# Tuning a minibinder against a type 11 methyltransferase

The starting design is a helical minibinder of 93 residues, set against a type 11 methyltransferase from Pseudomonadota. All structures and effects on binding here are computed, and none is measured.

Target sequence: MTSYDAADLIPLEGFTPLQIDEKTPISKKIQYACGLNAFKGWLNVDFFDDALIWNFTHFGGVPRNVAENVYKLNILDRHPFPDNYFDYAFCEDFVEHIQQKDAILFLFEVYRTLKPGGILRLSTPGLDGVMNVHFNKPNYESILENQDSAYTRWGHVHFFTHESLKTMASYIGYREYHPVSYGESLHKELEHLETRAEQNEYKINLYSELTK

Starting binder: MTITPDMALESMEHAFEKLVQLVRPKLSEENIAEVKKLFDKVMDSARKPGGVAQARKDLKEMIDFLRSKLPEDMNPYLRLYRQIFRYLLRKLE

The predicted pose of the binder on its target:
């Protein structure tokens, strides 16, 4: 029996999947795909696996936020949360790693579990930004090289635009879609959440708030 | 992706470098040197056949040393790194 290992540590390997019921909810704010950068006062979830640990040790910086409410969850499955539960949701740099069709299910489950008037704040590399940063010479060899630098190297499979996200959000039932700026929000709980300042400096990411 | 034993050892060294970057502003050079010695013990044990159990004990010693020298607000970071190292040590079993 190991004292404190399971209770004191981020739930990587060996933790049971998150279970939520009316007796256990800790926060009305959730961060999806948190990696090792968890927000204090939020429920933080990710699918902690070998790829996440490898990327952290080889490419990631020192974690800026560490919290105890970090749980393993496959967020591409049905989410184990009640309808209309969260006030706020945040997701940074996740949806570019999944197929577009899977993003529809993910965004729906976020919608389902948000309260009416609740907000998803979303950031991801946008197609326009990716094209501007990575694709500057329209010839065969350059395009092949840029496919690696923009897609294959990072496991990026699809880049959204504000228009494609707005279309999906409208289908799902979000009543508002607002392009926003890095770190800025009319809602104090959503200010200064993004951690990728360099992606903002190069204008590669899009930022949006989707209201239920 | 699957982390092999050699990849796990490499990841442990990189994770330790990040830990040192995090704690260096808050520790004396003597304490930095001591934590590096303690990490060397972890790695020496981890590289031996059947050495993971001893490496876990050596890891606890290193984390306890750091906890004793650092402010309490660093404890969540020390817990994070201990979990990362334990995850990687399991790849050596």
């Amino acid at each position: 029996m190991t004292s404190y290992d399971a209770a004191d540590l981020i739930p990587l390997e060996g933790f049971t999947p998150l279970q939520i019921d009316e007796k256990t909810p800790i926060s009305k704010k959730i961060q999806y795909a948190c990696g090792l950068n968890a927000f204090k006062g939020w429920l933080n979830v990710d699918f902690f696996d070998d790829a996440l640990i490898w990327n952290f040790t080889h490419f990631g910086g020192v974690p800026r936020n560490v919290a105890e409410n970090v749980y393993k969850l496959n967020i591409l499955d049905r989410h184990p949360f009640p309808d209309n539960y969260f006030d706020y949701a945040f997701c940074e740099d996740f949806v570019e790693h999944i197929q577009q069709k899977d993003a529809i299910l993910f965004l729906f489950e976020v919608y389902r579990t948000l309260k009416p008037g609740g907000i998803l704040r979303l950031s991801t590399p946008g197609l326009d930004g990716v094209m501007n940063v990575h694709f500057n010479k329209p010839n065969y060899e350059s395009i092949l090289e840029n496919q690696d630098s923009a897609y294959t190297r990072w496991g990026h499979v699809h880049f959204f635009t504000h228009e494609s996200l707005k279309t999906m959000a409208s289908y799902i039932g979000y009543r508002e879609y607002h392009p926003v700026s890095y770190g800025e929000s009319l809602h104090k709980e959503l200010e200064h959440l993004e951690t990728r300042a360099e992606q903002n400096e190069y204008k590669i990411n899009l930022y949006s708030e989707l209201t239920k | 992706m699957t982390i092999t034993p050699d990849m796990a050892l490499e990841s442990m060294e990189h994770a330790f470098e990040k830990l040192v970057q995090l704690v260096r502003p808050k520790l004396s050079e003597e304490n930095i040197a001591e934590v590096k010695k303690l990490f060397d013990k972890v790695m020496d044990s981890a590289r031996k056949p059947g050495g993971v159990a001893q490496a876990r004990k050596d890891l606890k010693e290193m984390i306890d040393f750091l906890r004793s020298k650092l402010p309490e607000d660093m404890n969540p970071y020390l817990r994070l790194y201990r979990q990362i190292f334990r995850y990687l040590l399991r790849k050596l079993e």

The binder's N-terminal loop and helix 1 lie along the target helix running from Asp50 to His58 and reach the loop after it. Binder helix 4 meets the same helix at Asp50, Ile53 and Phe56, and also covers target loops around Leu12, Leu36 and Val66.

Each mutant is made from, and compared with, the best design so far, called the parent. Mutations are always in the binder.

## 1. P76K/I84P

Both positions are in helix 4, where Pro76 rests on the target's Val66 and Ile84 on its Phe56. This mutant is predicted to be a far worse binder than the parent and is dropped.

No reliable bound arrangement emerges. Proline inside a helix removes a backbone hydrogen bond and tends to kink it, so I84P is the natural suspect, though the lysine may contribute.

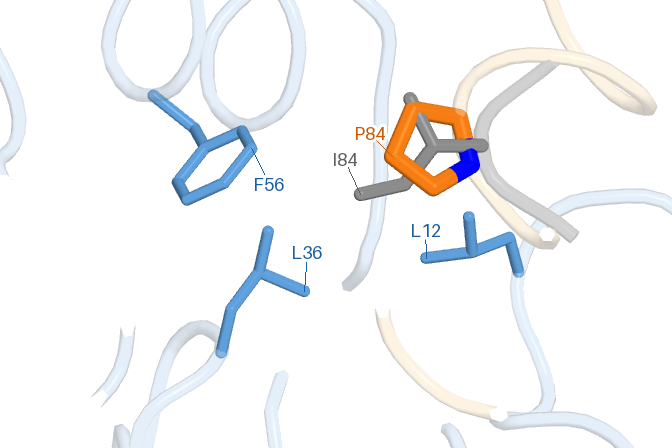
I84P near target Leu12, Leu36 and Phe56, with the mutant laid onto the parent's pose (old side chain gray, new one orange, target residues blue). In every panel, a dashed line is a polar contact in that particular model; the description keeps to bonds found in a majority of the models.

## 2. I3L

Ile3, in the N-terminal loop, touches the target's Asp50 and Ile53 and hydrogen-bonds to Asp50 through its backbone. The model suggests that I3L hardly affects recognition of the target, so the parent stays.

Leucine keeps the backbone bond and the Asp50 contact while trading Ile53 for Trp54. One medium-sized hydrophobic side chain apparently serves as well as another.

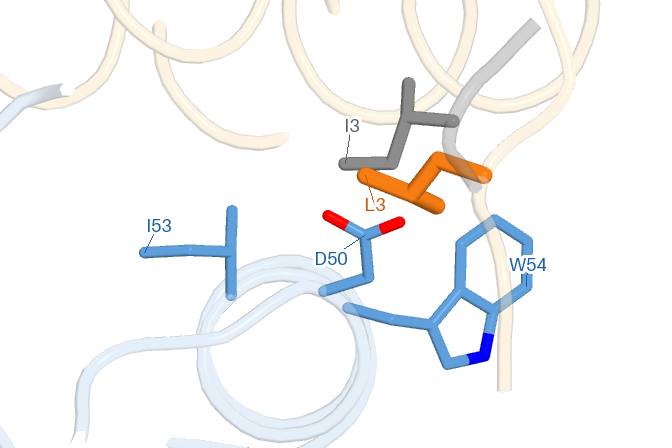
I3L beside target Asp50, Ile53 and Trp54.

## 3. Y87G

Tyr87 in helix 4 hydrogen-bonds to the side chain and backbone of target Asp50 and leans on Ile53. Compared with the parent, Y87G is predicted to reduce affinity sharply, and it is discarded.

The model cannot place this mutant with confidence. Glycine offers no side chain for either bonding or packing, and it favors helices poorly, so both the interface and the helix probably suffer.

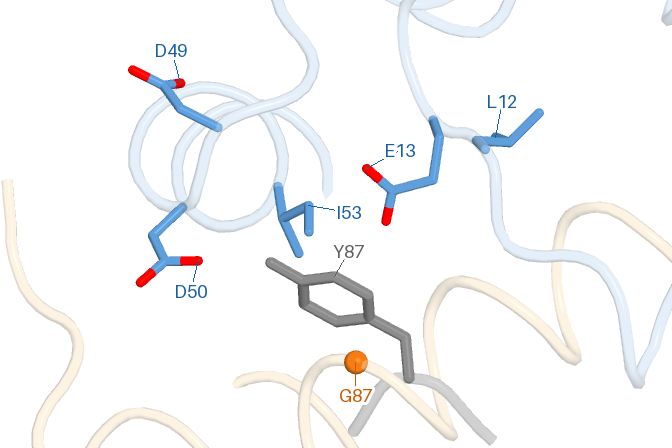
Y87G with target Leu12, Glu13, Asp49, Asp50 and Ile53.

## 4. R79E

Arg79 in helix 4 lies against the target's Asp8. With R79E, the binder likely ranks alongside the parent, and arginine is kept.

The glutamate has no lasting contact with the target. Since even a charge reversal is tolerated, the contact with Asp8 probably contributes little.

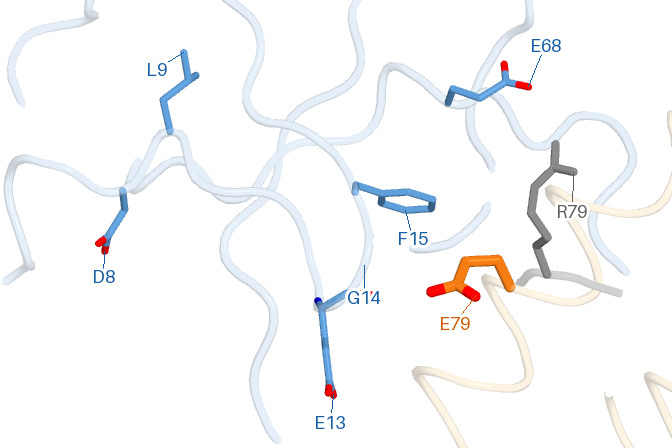
R79E with target Asp8, Leu9, Glu13, Gly14, Phe15 and Glu68.

## 5. Q83F

Gln83 in helix 4 touches target Leu9, Ile10 and Leu12 and hydrogen-bonds to the Ile10 backbone. Predicted affinity improves with Q83F, which becomes the parent.

Phenylalanine gives up that bond and settles against Leu12 and Glu13. Nearby, binder Leu80 reaches target Phe15, and binder Arg86 forms a salt bridge with Glu13. Covering Leu12 with a nonpolar ring, together with these adjustments, seems to be worth more than the lost bond.

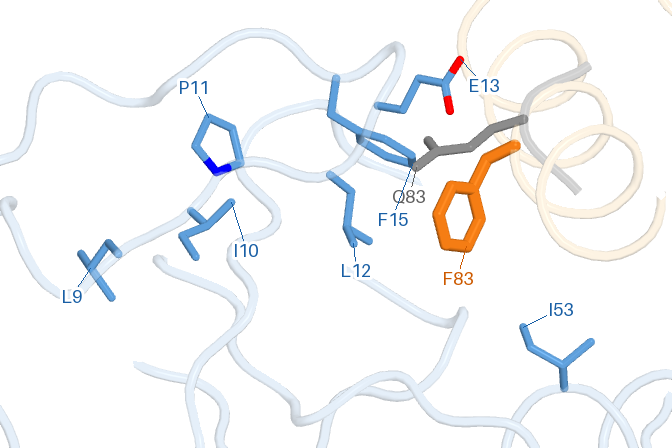
Q83F beside the target loop from Leu9 to Phe15, with Ile53 also drawn.

## 6. R79K/Y87H

In this parent, Arg79 forms a salt bridge with target Glu68, while Tyr87 bonds to Asp50 and touches Asp49 and Ile53. There is reason to expect that R79K/Y87H strengthens binding, and both mutations are carried forward.

Lys79 keeps the salt bridge and lies against target Phe15, which binder Leu80 releases. His87 retains a hydrogen bond to Asp50 and the Ile53 contact. Binder Phe83 now reaches Phe48, Ile84 reaches Ile53 and Pro76 reaches Ala67. The smaller side chains may let helix 4 seat more closely, but neither mutation can be credited alone.

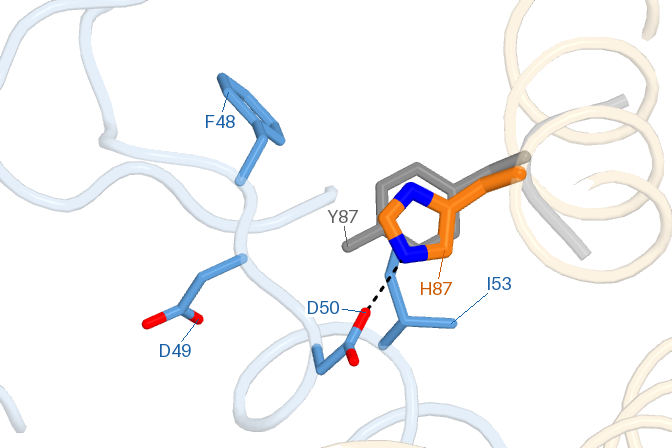
Y87H with target Phe48, Asp49, Asp50 and Ile53.

## 7. M1F

Met1, at the tip of the N-terminal loop, covers target Ala51 and Trp54. The M1F mutant is modelled to be about as good a binder as the parent and is not adopted.

Phenylalanine keeps both contacts and adds Asp50, while binder Pro76 loses Ala67. A chain end is usually mobile, which may be why a ring here earns nothing extra.

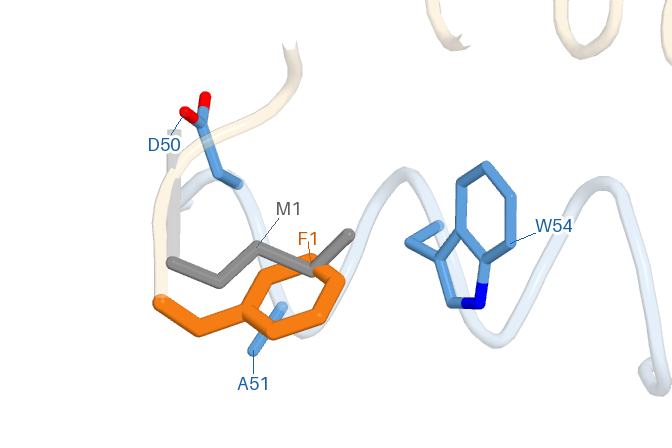
M1F beside target Asp50, Ala51 and Trp54.

## 8. A15V

Ala15 in helix 1 only grazes the target's Thr57. The model suggests that A15V leaves recognition essentially unchanged, so alanine stays.

Valine makes fuller contact with Thr57, but a few contacts elsewhere lapse, including that of binder Pro76 with target Ala67. Any packing gain may also be offset by valine's poorer fit to helical geometry.

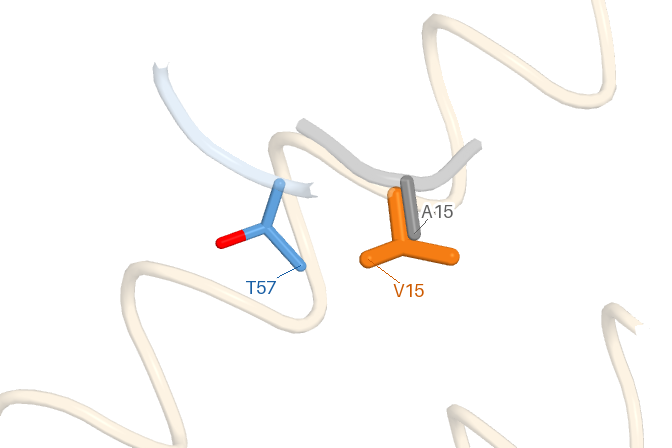
A15V next to target Thr57.

## 9. K91I

Lys91, near the end of helix 4, forms a salt bridge with target Asp50. K91I is predicted to lower affinity relative to the parent and is rejected.

Isoleucine scarcely reaches Asp50, and binder Ile3 loses both its backbone bond to that residue and its contact with Ile53. The lysine probably supplies a useful countercharge and helps organize this end of the interface.

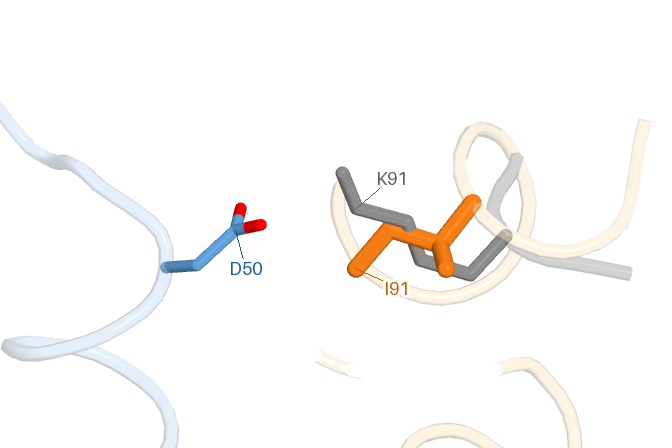
K91I next to target Asp50.

## 10. I3S

Ile3 now touches target Asp50, Ile53 and Trp54 and still has its backbone bond to Asp50. With I3S, the binder likely ranks below the parent, so isoleucine remains.

Serine makes no steady contact, and binder Met1 comes away from Ala51 and Trp54 too. Given that leucine is tolerated, hydrophobic bulk at position 3 appears to hold the whole N-terminal loop against the target.

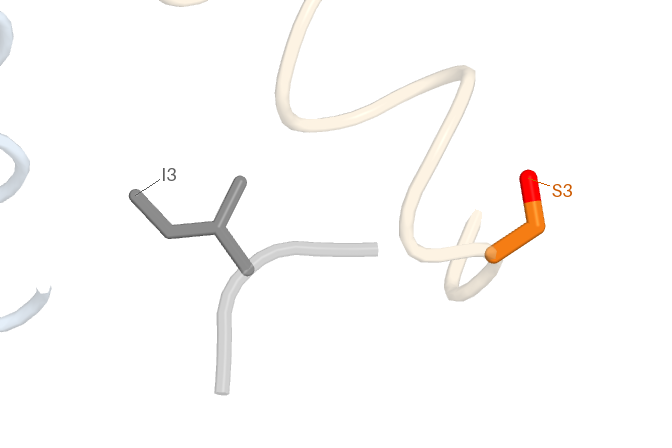
I3S, with the parent laid onto the mutant's pose and no target residue near enough to draw.

## 11. I3W/L88Y

Ile3 sits against target Asp50, Ile53 and Trp54, and Leu88 in helix 4 also touches Ile53. With I3W/L88Y, predicted affinity is retained at about the parent's level, and neither mutation is taken up.

Trp3 hydrogen-bonds to Asp50 and lies against Trp54. Tyr88 touches Ile53 and Thr57, bonding to Thr57 and the Ile53 backbone. Meanwhile, binder Met1 loses Ala51 and Glu10 loses His58. Gains and losses may cancel, and one mutation could be masking the other.

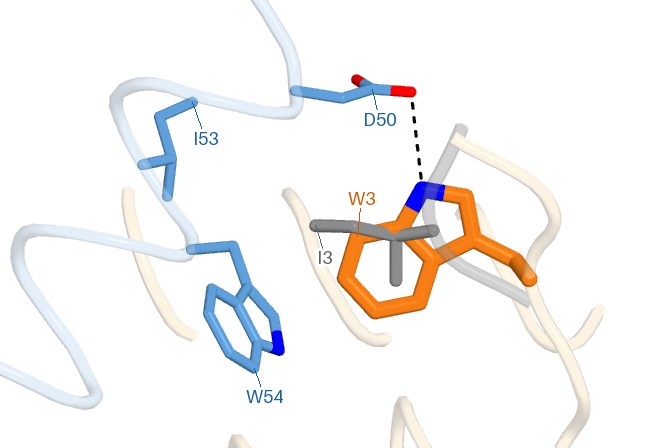
I3W with target Asp50, Ile53 and Trp54.

## 12. M1R/S11Y

Met1 covers target Ala51 and Trp54, while Ser11 in helix 1 sits against Thr57 and hydrogen-bonds to it. M1R/S11Y is expected to make binding much weaker and is set aside.

Arg1 merely brushes Asp50 and Ala51. Tyr11 touches Trp54, Thr57 and His58 and bonds to Trp54, but the Thr57 bond is gone, binder Met7 loses Trp54 and Glu10 loses His58. The ring may wedge the helices apart, and arginine may suit the nonpolar patch poorly. This mutant cannot separate the two.

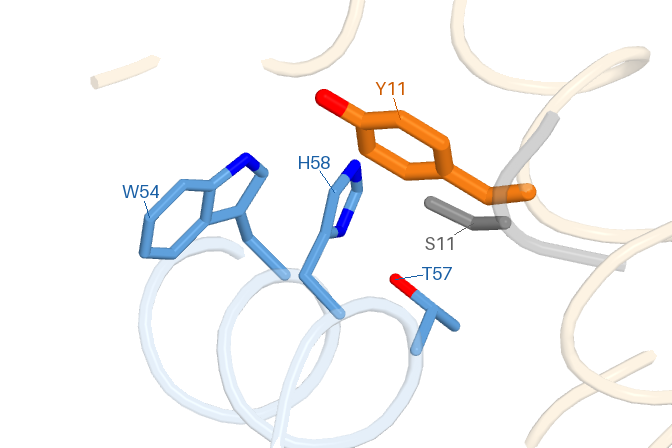
S11Y with target Trp54, Thr57 and His58.

## 13. I84Y

Ile84 in helix 4 nestles among target Leu36, Ile53 and Phe56. The I84Y mutant is predicted to bind far worse than the parent and goes no further.

Tyrosine touches the same residues, so the contacts alone say little about the drop, although binder Lys18 does lose its bond to the Phe56 backbone. Most likely this hydrophobic pocket fits isoleucine and has trouble with a larger ring bearing a hydroxyl.

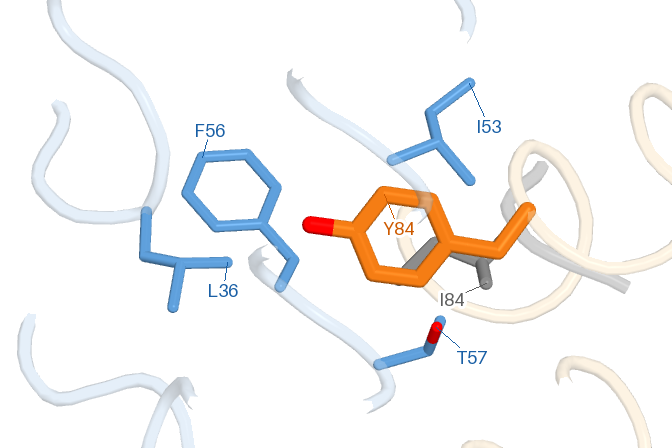
I84Y among target Leu36, Ile53, Phe56 and Thr57.

## 14. P76L

Pro76, early in helix 4, touches target Val66 and Ala67. The model suggests that P76L enhances recognition, and this mutant becomes the parent.

Leucine keeps those contacts and extends to Phe15 and Glu68. Binder Phe83 gains Ile53, while Leu80 loses Val66 and Lys79 lies less closely against Glu68. The longer nonpolar side chain plausibly helps by spanning the target loops that carry Phe15 and Val66.

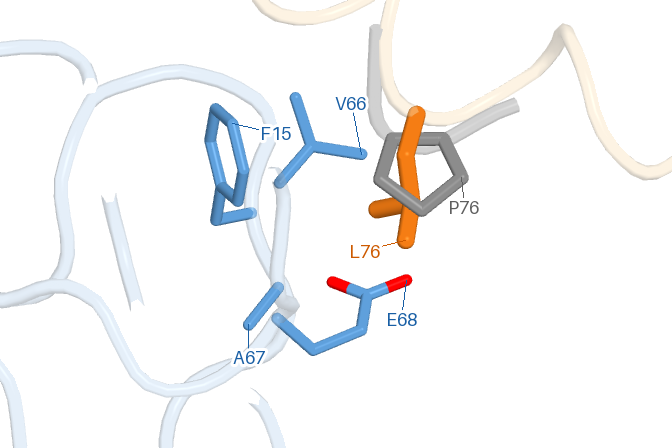
P76L with target Phe15, Val66, Ala67 and Glu68.

## 15. K18I/F83Q

Lys18 in helix 1 hydrogen-bonds to the backbone of target Phe56 and Gly60 and lies along Phe56 and Thr57. Phe83 touches Leu12, Phe48 and Ile53. Compared with the parent, K18I/F83Q is predicted to cut affinity steeply, so both residues stay as they were.

Ile18 touches Thr57 and Val62 but cannot replace the lysine's bonds to the carbonyls around the end of the target helix. Gln83 shifts to Gly14 and Phe15, binder Leu76 loses Phe15, and Lys79 loses its salt bridge. Undoing Q83F probably accounts for some of the drop, leaving the share of K18I unknown.

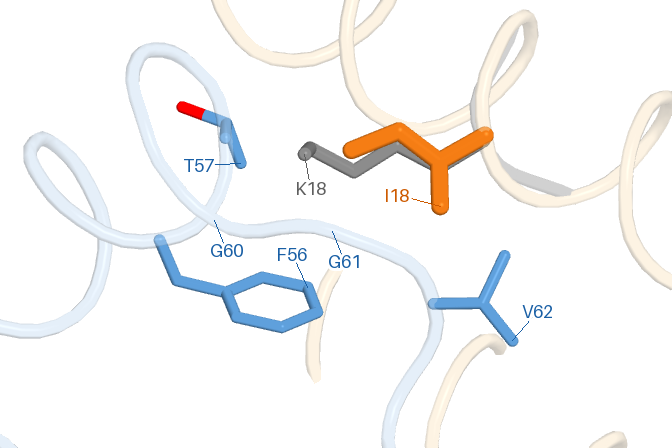
K18I near target Phe56, Thr57, Gly60, Gly61 and Val62, with the parent laid onto the mutant's pose.

## 16. L88F

Leu88 in helix 4 rests on target Ile53. With L88F, the binder likely falls below the parent, and leucine is kept.

Phenylalanine adds Trp54 and Thr57, but binder Ile3 loses Ile53 and its backbone bond to Asp50. The ring may be displacing the N-terminal loop. Size alone is an incomplete explanation, because tyrosine is tolerated here alongside I3W, where its hydrogen bonds or the different residue at position 3 may compensate.

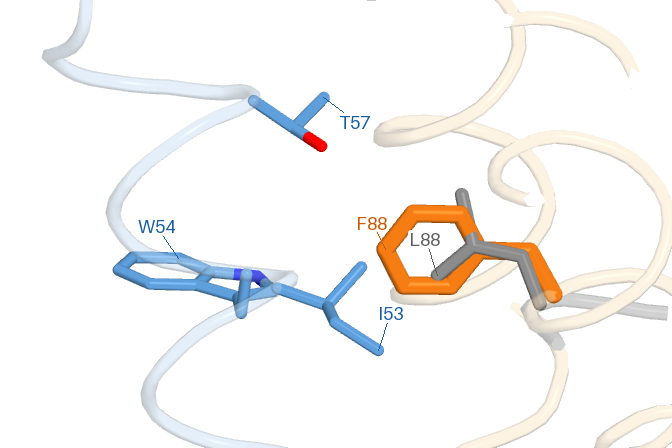
L88F with target Ile53, Trp54 and Thr57.

## 17. S11F

Ser11 in helix 1 touches and hydrogen-bonds to target Thr57. Predicted affinity diminishes with S11F, so the parent stands.

Phenylalanine spreads over Trp54, Thr57 and His58 but cannot make the hydrogen bond. As with Tyr11, binder Met7 loses Trp54 and Glu10 loses His58. The repeated pattern suggests that a ring here crowds its neighbors off the target.

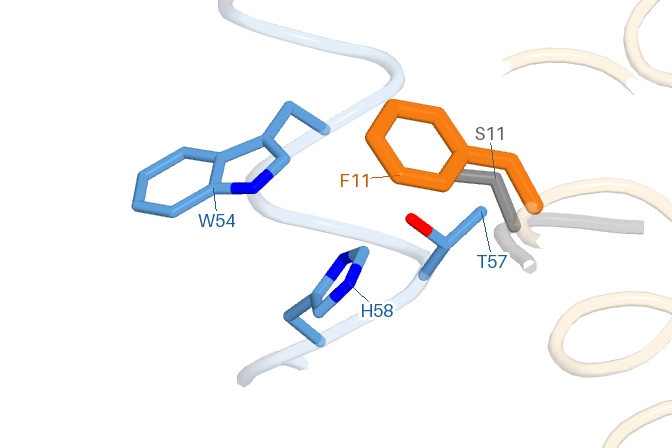
S11F with target Trp54, Thr57 and His58.

## 18. E10K

Glu10 in helix 1 touches and hydrogen-bonds to target His58. E10K is expected to make binding neither stronger nor weaker, and it is not kept.

Lysine finds no stable partner on the target. The His58 bond therefore seems dispensable, and its loss in other mutants is unlikely to explain their results.

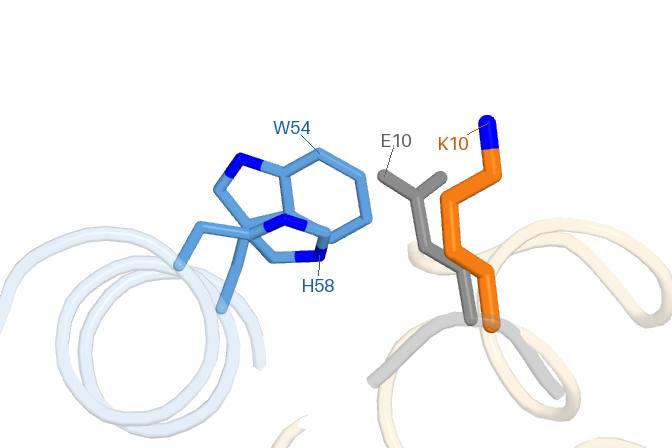
E10K near target Trp54 and His58.

## What this target wants

The best design overall is mutant 14, which carries P76L/R79K/Q83F/Y87H, all in helix 4. It is predicted to bind far better than the starting design, with a confidently modelled interface.

Final binder: MTITPDMALESMEHAFEKLVQLVRPKLSEENIAEVKKLFDKVMDSARKPGGVAQARKDLKEMIDFLRSKLPEDMNLYLKLYRFIFRHLLRKLE

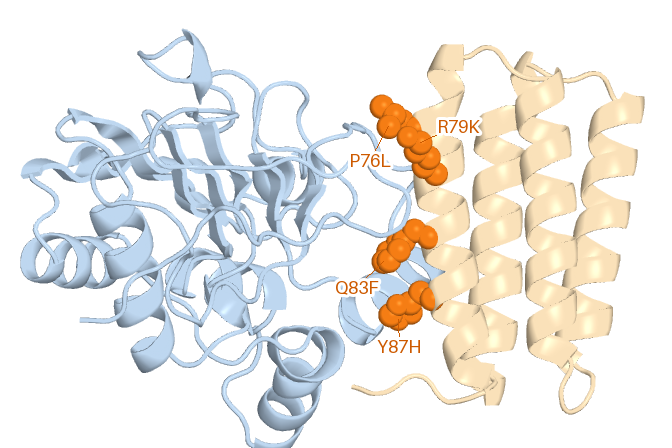
The final complex, with the target pale blue, the binder pale orange and the side chains that differ from the start as orange spheres.

The predictions favor a well-fitted hydrophobic face on binder helix 4. That means leucine at 76 against target Phe15 and Val66, phenylalanine at 83 against Leu12, Phe48 and Ile53, and isoleucine at 84 among Leu36, Ile53 and Phe56. A hydrophobic residue at binder position 3 appears to secure the N-terminal loop.

Around that face, they favor polar partners for target Asp50: a ring able to hydrogen-bond at binder position 87 and a positive charge at 91. His87 and Lys79, which pairs with target Glu68, are supported only as a pair. A small residue such as serine suits position 11, and Lys18 is prudent to keep for its bonds to the target backbone, although it is never tested alone. Positions 1, 10 and 15 tolerate the single substitutions tried.

The models argue against glycine or proline in the middle of helix 4, serine at 3, aromatic rings at 11 or 84, and phenylalanine alone at 88. Larger side chains are predicted to help at 76 and 83, which face the target's loops, but along its Asp50 to His58 helix, extra bulk brings no predicted gain and often a loss.